Q: Which surface of the target, UPF0102 protein E6Q06_03915 from Candidatus Moranbacteria bacterium, does this nanobody cover?

A: Mainly the C-terminal strand and tail, with neighbouring loops and the start of a helix. All structures and binding outcomes here are computational predictions, not measurements.

Q: Here are the sequences, numbered sequentially rather than by an antibody scheme.

Target: MWNSADIGRAGEDAAAKHLTAHGYRIRERNYANIRGIRLGEIDIVAERKGEIVFVEVKAVFLDSGKESRLPEWQVNRSKLRKMEKAAGAYLKERKIEDRDYSFDVVAVTFRPGKEPEIRHLDHVFFS

Starting nanobody: QVQLQESGGGLVQAGGSLRLSCAASGNTDSIDAMGWYRQAPGKEREFVAAIKKGGNTKYADSVKGRFTISRDNAKNTVYLQMNSLKPEDTAVYYCASNGVDYWGQGTQVTVSS

Computed backbone of the complex, before any changes:
Amino acid sequence: MWNSADIGRAGEDAAAKHLTAHGYRIRERNYANIRGIRLGEIDIVAERKGEIVFVEVKAVFLDSGKESRLPEWQVNRSKLRKMEKAAGAYLKERKIEDRDYSFDVVAVTFRPGKEPEIRHLDHVFFS
Amino acid sequence: QVQLQESGGGLVQAGGSLRLSCAASGNTDSIDAMGWYRQAPGKEREFVAAIKKGGNTKYADSVKGRFTISRDNAKNTVYLQMNSLKPEDTAVYYCASNGVDYWGQGTQVTVSS
């Protein structure tokens, strides 16, 4: 039986494995700004083809018989704004403010006895 | 609150051209970036191109030099001119806005050899 923390950790592990298999290099996981102001968290910070990629991971566990409706396309707008601010803080803290960057969403579905189902949306754009 | 409607898909021979349109309606004042993704059978949905109100564009490597995105801000419409089409471009093309706040229903593009 899986609790929500176990699902979240397994989801991030599966997302990191997926990203590595697809040519991404993992830079950091679970980044949070440490300066008194909470700007949000970034689940995975990766790099590919010279671009920094900030990744939101969504994970669910589905019993057999349930439909696989992954919400990777329904990213919360407030969450994206927080991610953008946290991304800015990351780039500043790591002194790489001149790097190109983008945002990805990785959705992970777990089912008993099966490999995780991965859906990956690259280059999510917002203002 | 925002609806996106794609049009212009269809069947075309390799080497041919198509122009897709995506018209945004509803509460469009907050829309800054619009763009296109595509999904071929058995594949992940992938980024194709995007354009901001200011005119800045971004393209996937696989379409650079062949596809051109443009927008008419007065009509809240973006266009994707697709030239030199290849069978590998066959997919459902989806319009999206402001991250992934809103999606169209998709338009099929089929490129025959």
């Amino acid at each position: 039986m899986w609790n929500s923390a176990d699902i979240g950790r397994a989801g991030e592990d599966a997302a990191a494995k997926h990203l590595t298999a697809h040519g991404y290099r993992i830079r950091e996981r679970n980044y949070a700004n440490i300066r008194g102001i909470r700007l949000g968290e970034i689940d995975i910070v990766a790099e590919r083809k010279g671009e920094i990629v900030f990744v939101e991971v969504k994970a669910v566990f589905l019993d057999s018989g349930k439909e696989s409706r992954l919400p990777e396309w329904q990213v919360n707008r407030s969450k994206l704004r927080k991610m953008e601010k946290a991304a800015g803080a990351y780039l500043k803290e790591r002194k790489i403010e001149d790097r190109d960057y983008s945002f990805d969403v990785v959705a992970v579905t777990f089912r008993p006895g099966k490999e995780p189902e991965i859906r990956h949306l690259d280059h999510v754009f917002f203002s | 609150q925002v609806q996106l409607q794609e049009s212009g898909g269809g069947l075309v021979q390799a080497g041919g051209s198509l122009r897709l349109s995506c018209a945004a309606s509803g509460n469009t004042d907050s829309i800054d970036a619009m763009g296109w993704y595509r999904q071929a059978p058995g594949k992940e949905r992938e980024f194709v191109a995007a354009i901001k109100k200011g005119g800045n564009t971004k393209y996937a490597d696989s379409v650079k030099g062949r596809f051109t995105i443009s927008r008419d801000n007065a009509k809240n419409t973006v266009y994707l001119q697709m030239n030199s089409l290849k069978p590998e471009d066959t997919a459902v093309y989806y319009c999206a806005s402001n991250g992934v706040d809103y999606w169209g229903q998709g338009t099929q593009v089929t490129v025959s050899s």

How do they meet?

A: The binder's framework residues Tyr37 and Phe47 hydrogen-bond to the target's backbone around Asp122. In CDR3, Val100 rests against target Val75 and Val124. Binder Lys58, Asp61 and Asp101 form salt bridges with target Glu51, Lys49 and Arg77, respectively.

Q: What is the net effect on binding of Ser30Asp + Asp101Pro?

A: A predicted loss. Binder Ser30 only grazes target Arg77, but Asp101 pairs with it. Proline removes that charge and constrains CDR3, which may be the cause, though the variant has no reliable pose to inspect.

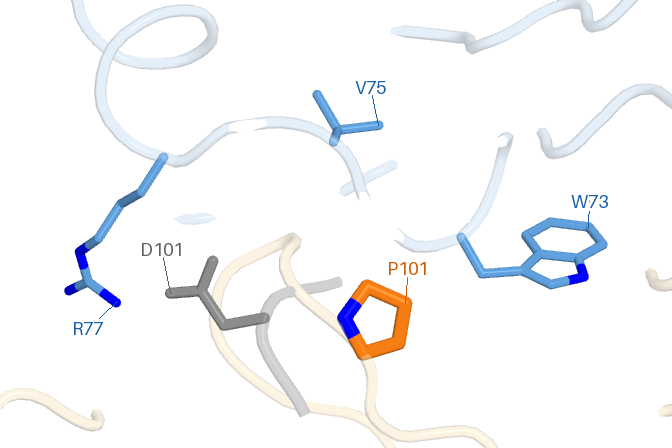
Asp101Pro laid onto the earlier pose near target Trp73, Val75 and Arg77, with the old side chain gray, the new one orange and target residues blue. Each close-up shows one of several predicted models, with close polar atoms joined by dashes; the discussion ignores those that don't recur across predictions.

Q: What is Asn98Phe + Val100Leu likely to do to binding?

A: Likely nothing. In CDR3, Phe98 turns a glancing contact with target Phe125 into packing, while Leu100 trades target Val75 for Trp73 and Leu121. The extra hydrophobic bulk brings no clear benefit, so the starting design stays.

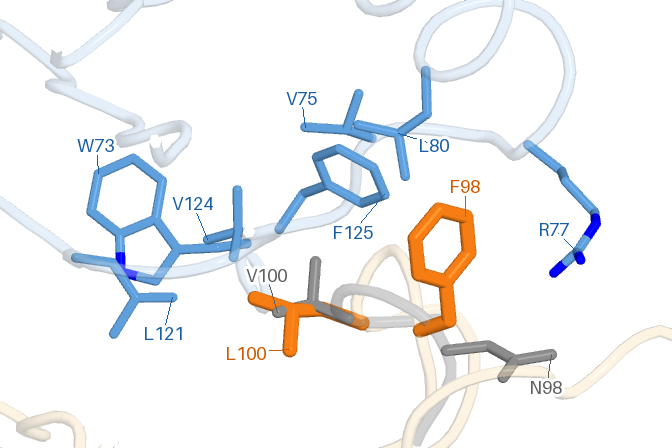
Asn98Phe + Val100Leu with target Trp73, Leu121, Val124 and Phe125.

Q: Can Lys52His + Gly99His be regarded as beneficial?

A: No, it is predicted to be detrimental. Binder Lys52 in CDR2 brushes target Ser127, and Gly99 in CDR3 brushes target Val124 and Phe125. A ring at 99 might crowd the tail, but the pose is too uncertain to tell.

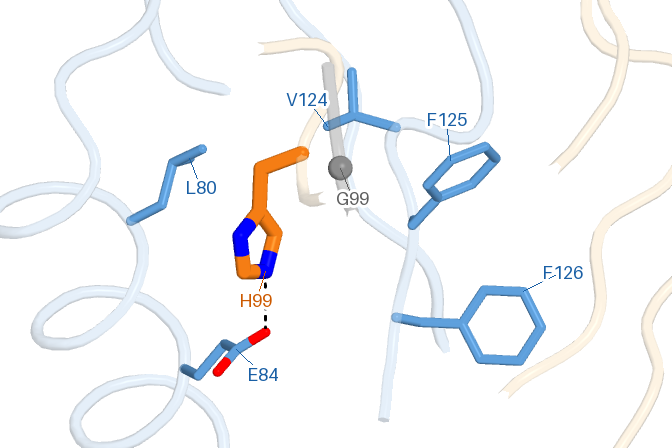
Gly99His with target Val124, Phe125 and Phe126.

Q: Does Asp32Ser + Val100Leu give better affinity?

A: No, predicted affinity is about equal. Ser32 in CDR1 sits closer against target Ser127, and Leu100 moves from target Val75 toward Leu121 and Phe125. Backbone hydrogen bonds are exchanged: binder Lys58 gains one to target Tyr101, while binder Tyr37 loses one to target Asp122.

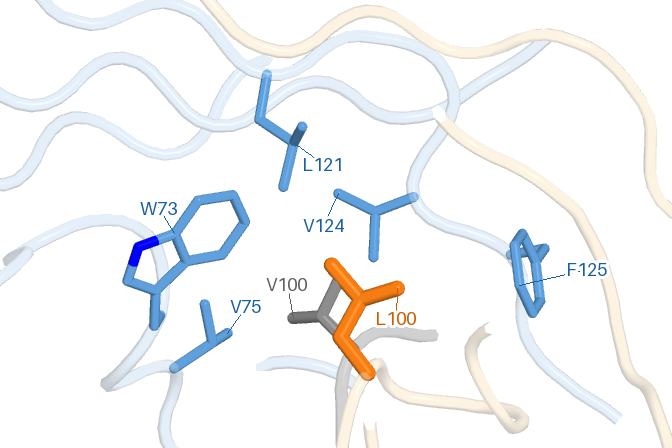
Val100Leu with target Leu121, Val124 and Phe125.

Q: Does Ser30Trp + Asn98Thr make the binder stickier?

A: No, it is modelled as about equally sticky. Trp30 in CDR1 lies against target Arg77, and binder Thr98 against target Phe125. Both replace faint contacts, but closer contact evidently need not mean a better design.

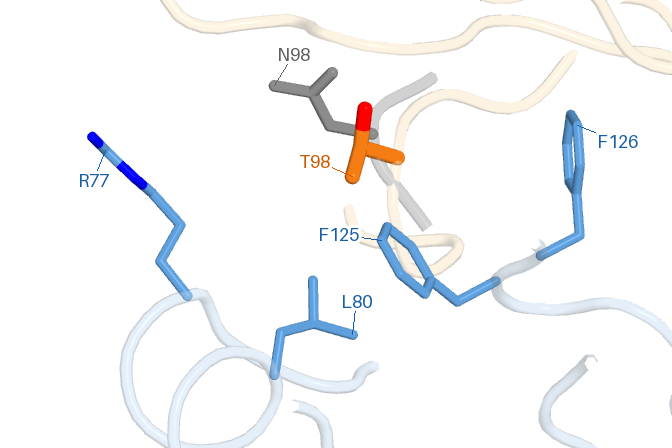
Asn98Thr with target Arg77, Phe125 and Phe126.

Q: What would you expect Ser30Lys + Val100Ala to do to binding strength?

A: Probably nothing. Binder Lys30 finds no lasting partner, and Ala100 gives up valine's packing, merely skimming target Trp73 and Leu121. Neither position seems decisive in the starting design, which remains the best so far.

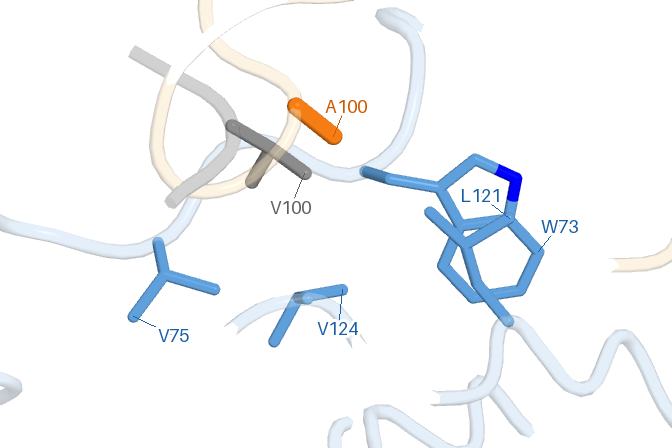
Val100Ala with target Trp73, Val75, Leu121 and Val124.

Q: What net effect does Gly99Ser have?

A: A predicted gain. Where glycine hardly meets the tail, binder Ser99 nestles against target Val124 and Phe125 and hydrogen-bonds to the Phe125 backbone through both its own backbone and its hydroxyl. This small polar side chain probably pins CDR3 to the tail. Binder Tyr37 also reaches target Phe125, Val100 now rests on target Leu80, and Asp61 loses its salt bridge. This becomes the best design so far.

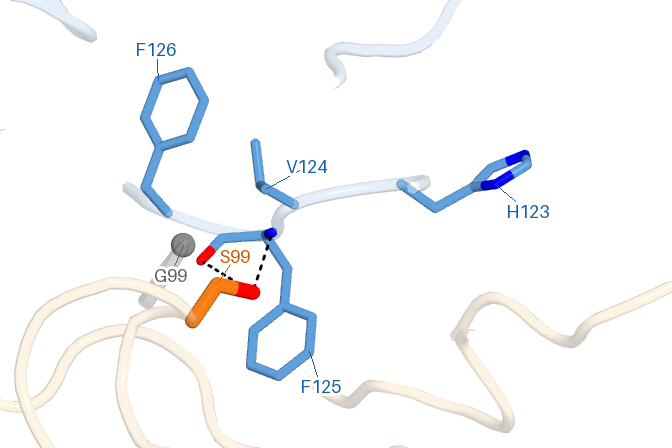
Gly99Ser with target Val124, Phe125 and Phe126.

Q: What is Asn98Lys + Ser99Gly likely to do?

A: Likely diminish binding. Binder Lys98 gains a salt bridge to target Glu84, but Gly99 exchanges serine's bonds for one backbone bond to target Val124. The pose shifts, and binder Tyr37 and Phe47 leave target Phe125. The new charge pair apparently cannot compensate.

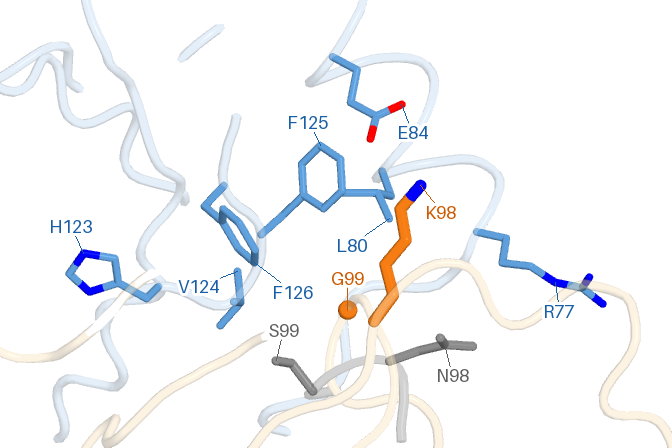
Asn98Lys + Ser99Gly with target Glu84, Val124 and Phe125.

Q: Is Ala50Ser + Val100Leu beneficial for engaging the target?

A: No, the prediction is unfavorable. Ser50 in CDR2 meets target Phe125 as alanine does. Leu100 leaves target Leu80 for Leu121 and Val124, while binder Ser99 loses its Val124 contact and its hydroxyl bond to Phe125.

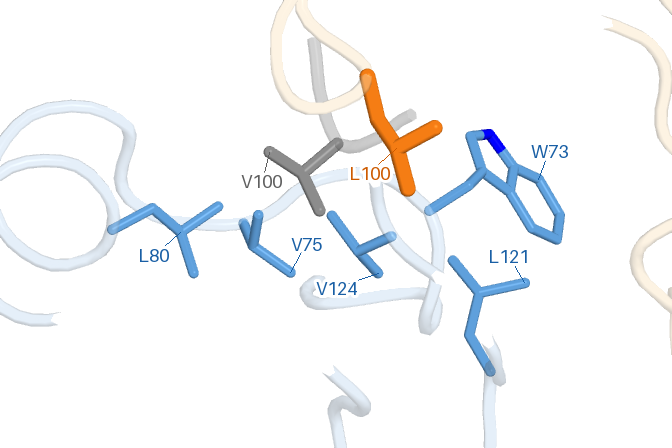
Val100Leu with target Leu80, Leu121 and Val124.

Q: Does Val100Leu alone improve affinity?

A: No, computed affinity is poorer. Leucine makes the same move away from target Leu80, and binder Ser99 suffers the same losses. Tolerated in pairs alongside Gly99, the longer side chain now seems to compete with Ser99 for target Val124.

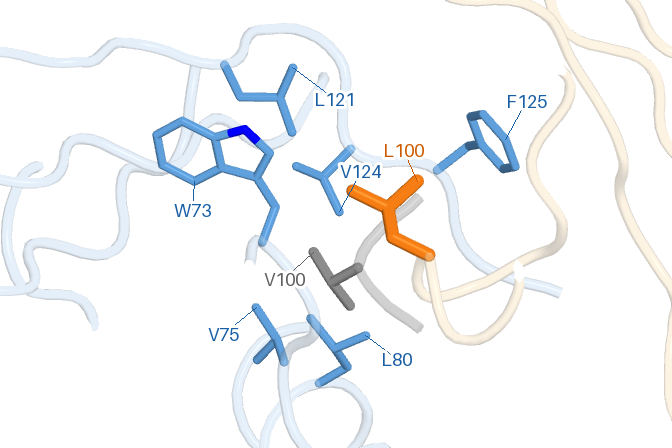
Val100Leu with target Leu80, Leu121, Val124 and Phe125.

Q: Is the binder stickier with Asn98Asp?

A: No, it is predicted to be far less sticky, with no dependable pose. Binder Asn98 only lightly touches target Arg77 and Phe125, so its contacts do not explain this. Since neutral replacements were tolerated in earlier pairs, a negative charge near target Glu84 and the C-terminus may be the problem.

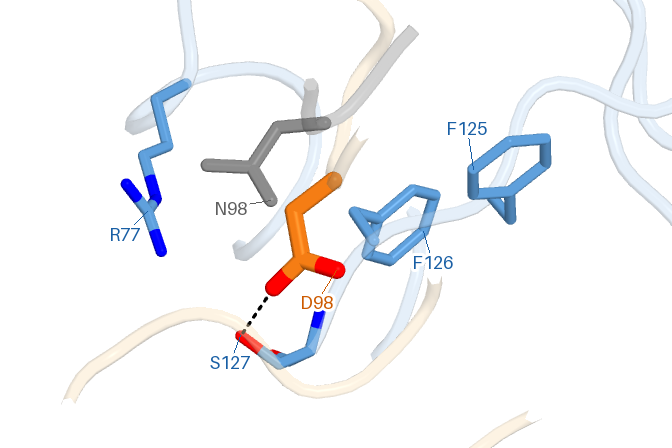
Asn98Asp with target Arg77, Phe125 and Ser127.

Q: How would you expect Val100Leu + Asp101Glu to affect binding?

A: Probably weaken it. Binder Glu101 preserves the salt bridge to target Arg77, but Leu100 again abandons target Leu80, and Ser99 loses its hydroxyl bond. That resembles leucine alone, so glutamate offers no evident rescue.

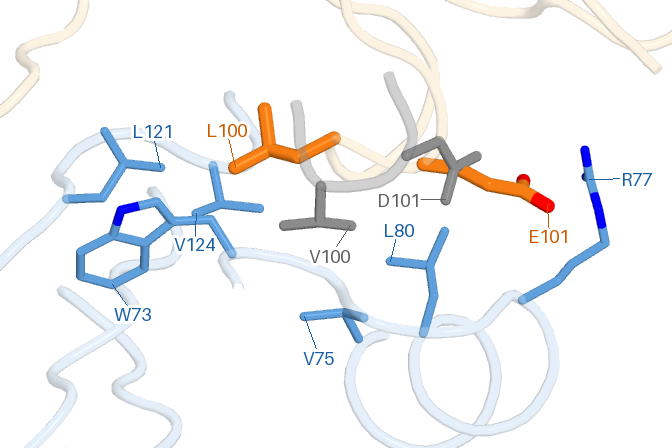
Val100Leu + Asp101Glu with target Arg77, Leu80, Leu121 and Val124.

Q: What is the net effect of Ile31Gly + Met34Tyr?

A: A computed gain. In CDR1, Ile31 has no stable contact, whereas Gly31 hydrogen-bonds through its backbone to target Ser127. Tyr34, like methionine, only grazes target Phe125. Binder Ala33 and Asn98 now press against target Phe126, and Asn98 bonds to the Ser127 backbone. Glycine's flexibility may let the loop close on the tail, though neither mutation is tested alone. Both join Ser99 in the best design so far.

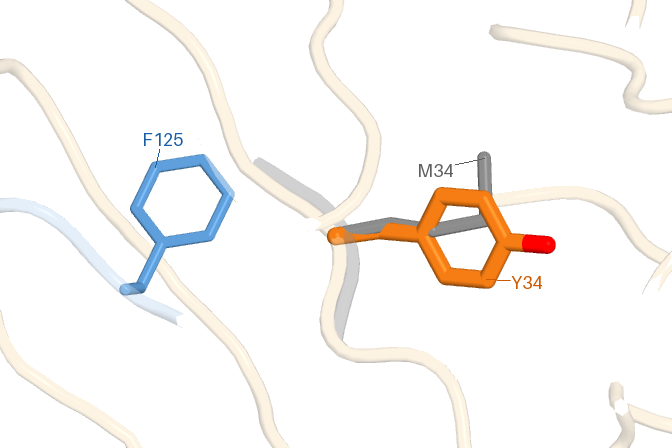
Met34Tyr with target Phe125.

Q: What is Gly31His + Ala50Asn likely to do to binding?

A: Likely diminish it greatly. Binder His31 loses the hydrogen bond to target Ser127, and Asn50 still meets target Phe125. Binder Ala33 and Ala96 lose their hold on target Phe126 and Phe125, respectively. Either larger side chain could be disturbing the fit around the tail.

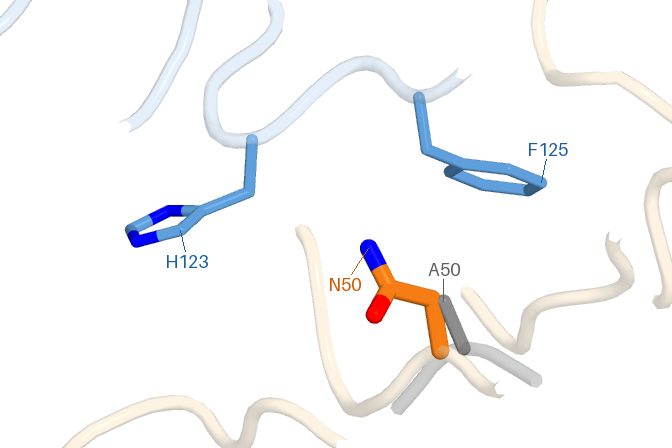
Ala50Asn with target His123 and Phe125.

Q: Can Val100Leu be considered beneficial on this background?

A: No, it is predicted to be strongly detrimental. Leucine swaps target Leu80 for Leu121, Val124 and Phe125, while binder Ala33, Phe47 and Ser99 each lose packing against the tail. Its gains appear to come at their expense.

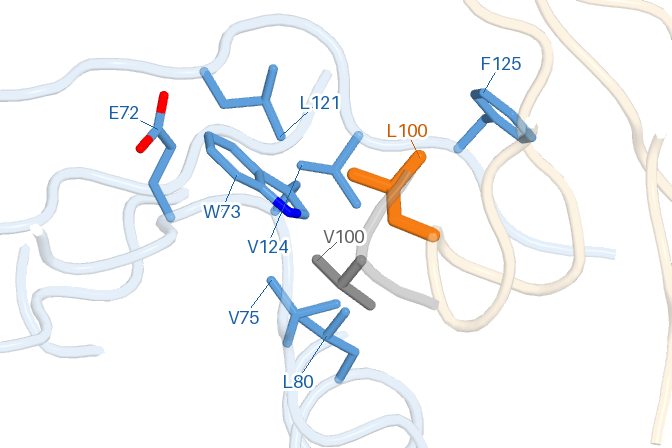
Val100Leu with target Leu80, Leu121, Val124 and Phe125.

Q: Does Gly35Thr + Lys58Leu give better affinity?

A: No, predicted affinity is far poorer, and no trustworthy pose emerges. Leucine in CDR2 cannot reproduce Lys58's salt bridge to target Glu51 or its hydrogen bond to the target Tyr101 backbone. Threonine also adds bulk where binder Gly35 skirts target Phe125. Either could be responsible.

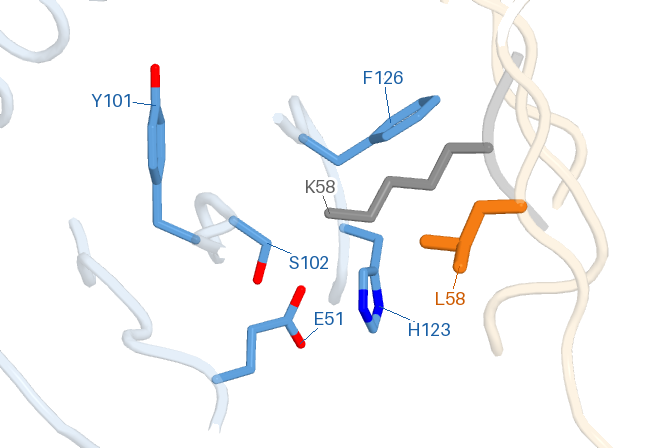
Lys58Leu with target Glu51, Tyr101 and His123.

Q: Does Val100Leu + Asp101Gly make it stickier?

A: No, it is modelled as much less sticky. Leu100 spreads over target Trp73, Val75, Leu121 and Val124 instead of Leu80, and Gly101 forfeits the salt bridge to target Arg77. Binder Asn98 also loses its bond to target Ser127. Leucine alone already fares badly, so glycine's share is unclear.

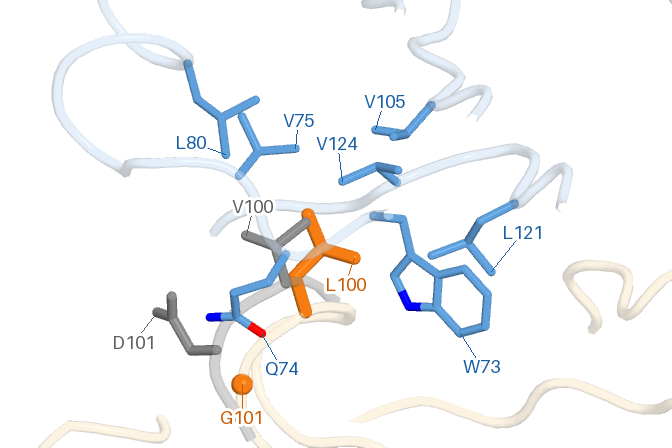
Val100Leu + Asp101Gly with target Trp73, Val75, Leu121 and Val124.

Q: What do you expect Ala50Ser + Lys58Arg to do to binding strength?

A: Probably strengthen it. Binder Ser50 retains the contact with target Phe125, and Arg58 keeps lysine's links to target Glu51 and the Tyr101 backbone. With the partners unchanged, the contacts do not explain the gain, although arginine's broad charged group may bridge them more comfortably. Both mutations are carried forward.

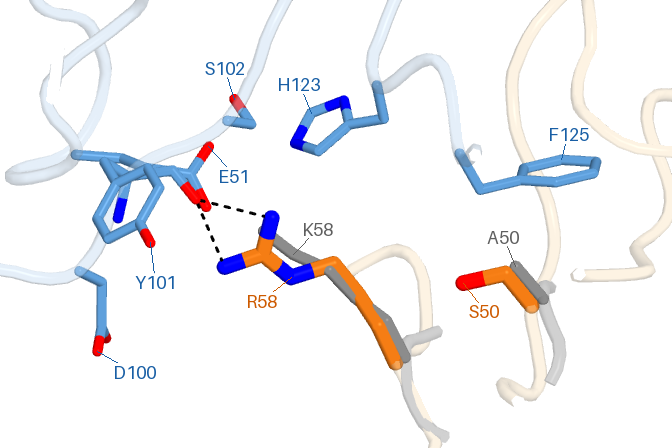
Ala50Ser + Lys58Arg with target Glu51, Tyr101 and Phe125.

Q: What net effect does Ala96Tyr have on binding?

A: A large predicted loss. Ala96, at the base of CDR3, lies directly against target Phe125. The variant has no credible pose, plausibly because tyrosine takes the space that the target's ring needs.

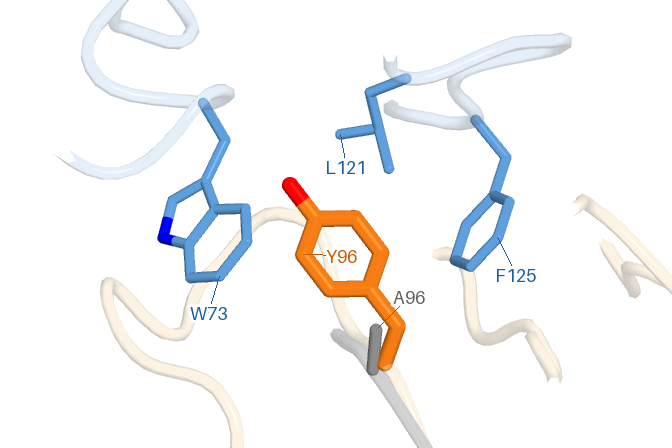
Ala96Tyr laid onto the earlier pose near target Trp73, Leu121 and Phe125.

Q: Which design is best overall?

A: The one carrying Ile31Gly + Met34Tyr + Ala50Ser + Lys58Arg + Gly99Ser. It is predicted to bind far better than the start, with moderate confidence in its interface.

Final nanobody: QVQLQESGGGLVQAGGSLRLSCAASGNTDSGDAYGWYRQAPGKEREFVASIKKGGNTRYADSVKGRFTISRDNAKNTVYLQMNSLKPEDTAVYYCASNSVDYWGQGTQVTVSS

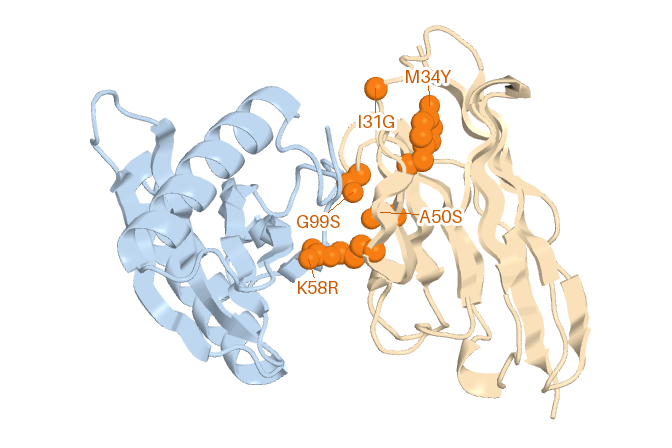
The whole final complex, with the target pale blue, the binder pale orange and the side chains that differ from the start as orange spheres.

Q: What does this target want from a binder?

A: The predictions favor a close fit around its tail. Target Phe125 is cradled by binder Tyr37 and Phe47 and the small residues Ala33, Ser50 and Ala96. Binder Ser99, the only gain traced to a single mutation, bonds to the Phe125 backbone, while Gly31 and neutral Asn98 hold target Ser127.

Around that core, they favor a positive residue at binder 58 facing target Glu51, an acid at 101 facing target Arg77, and compact valine at 100 against target Leu80. Binder Trp103 covers target Trp73 and Leu121.

They argue against a large ring at binder 96, aspartate at 98, and leucine at 100 once Ser99 is present. Less certainly, since these changes come in pairs, they disfavor enlarging 31, 35 or 50 beyond those favored sizes, or removing the charges at 58 and 101.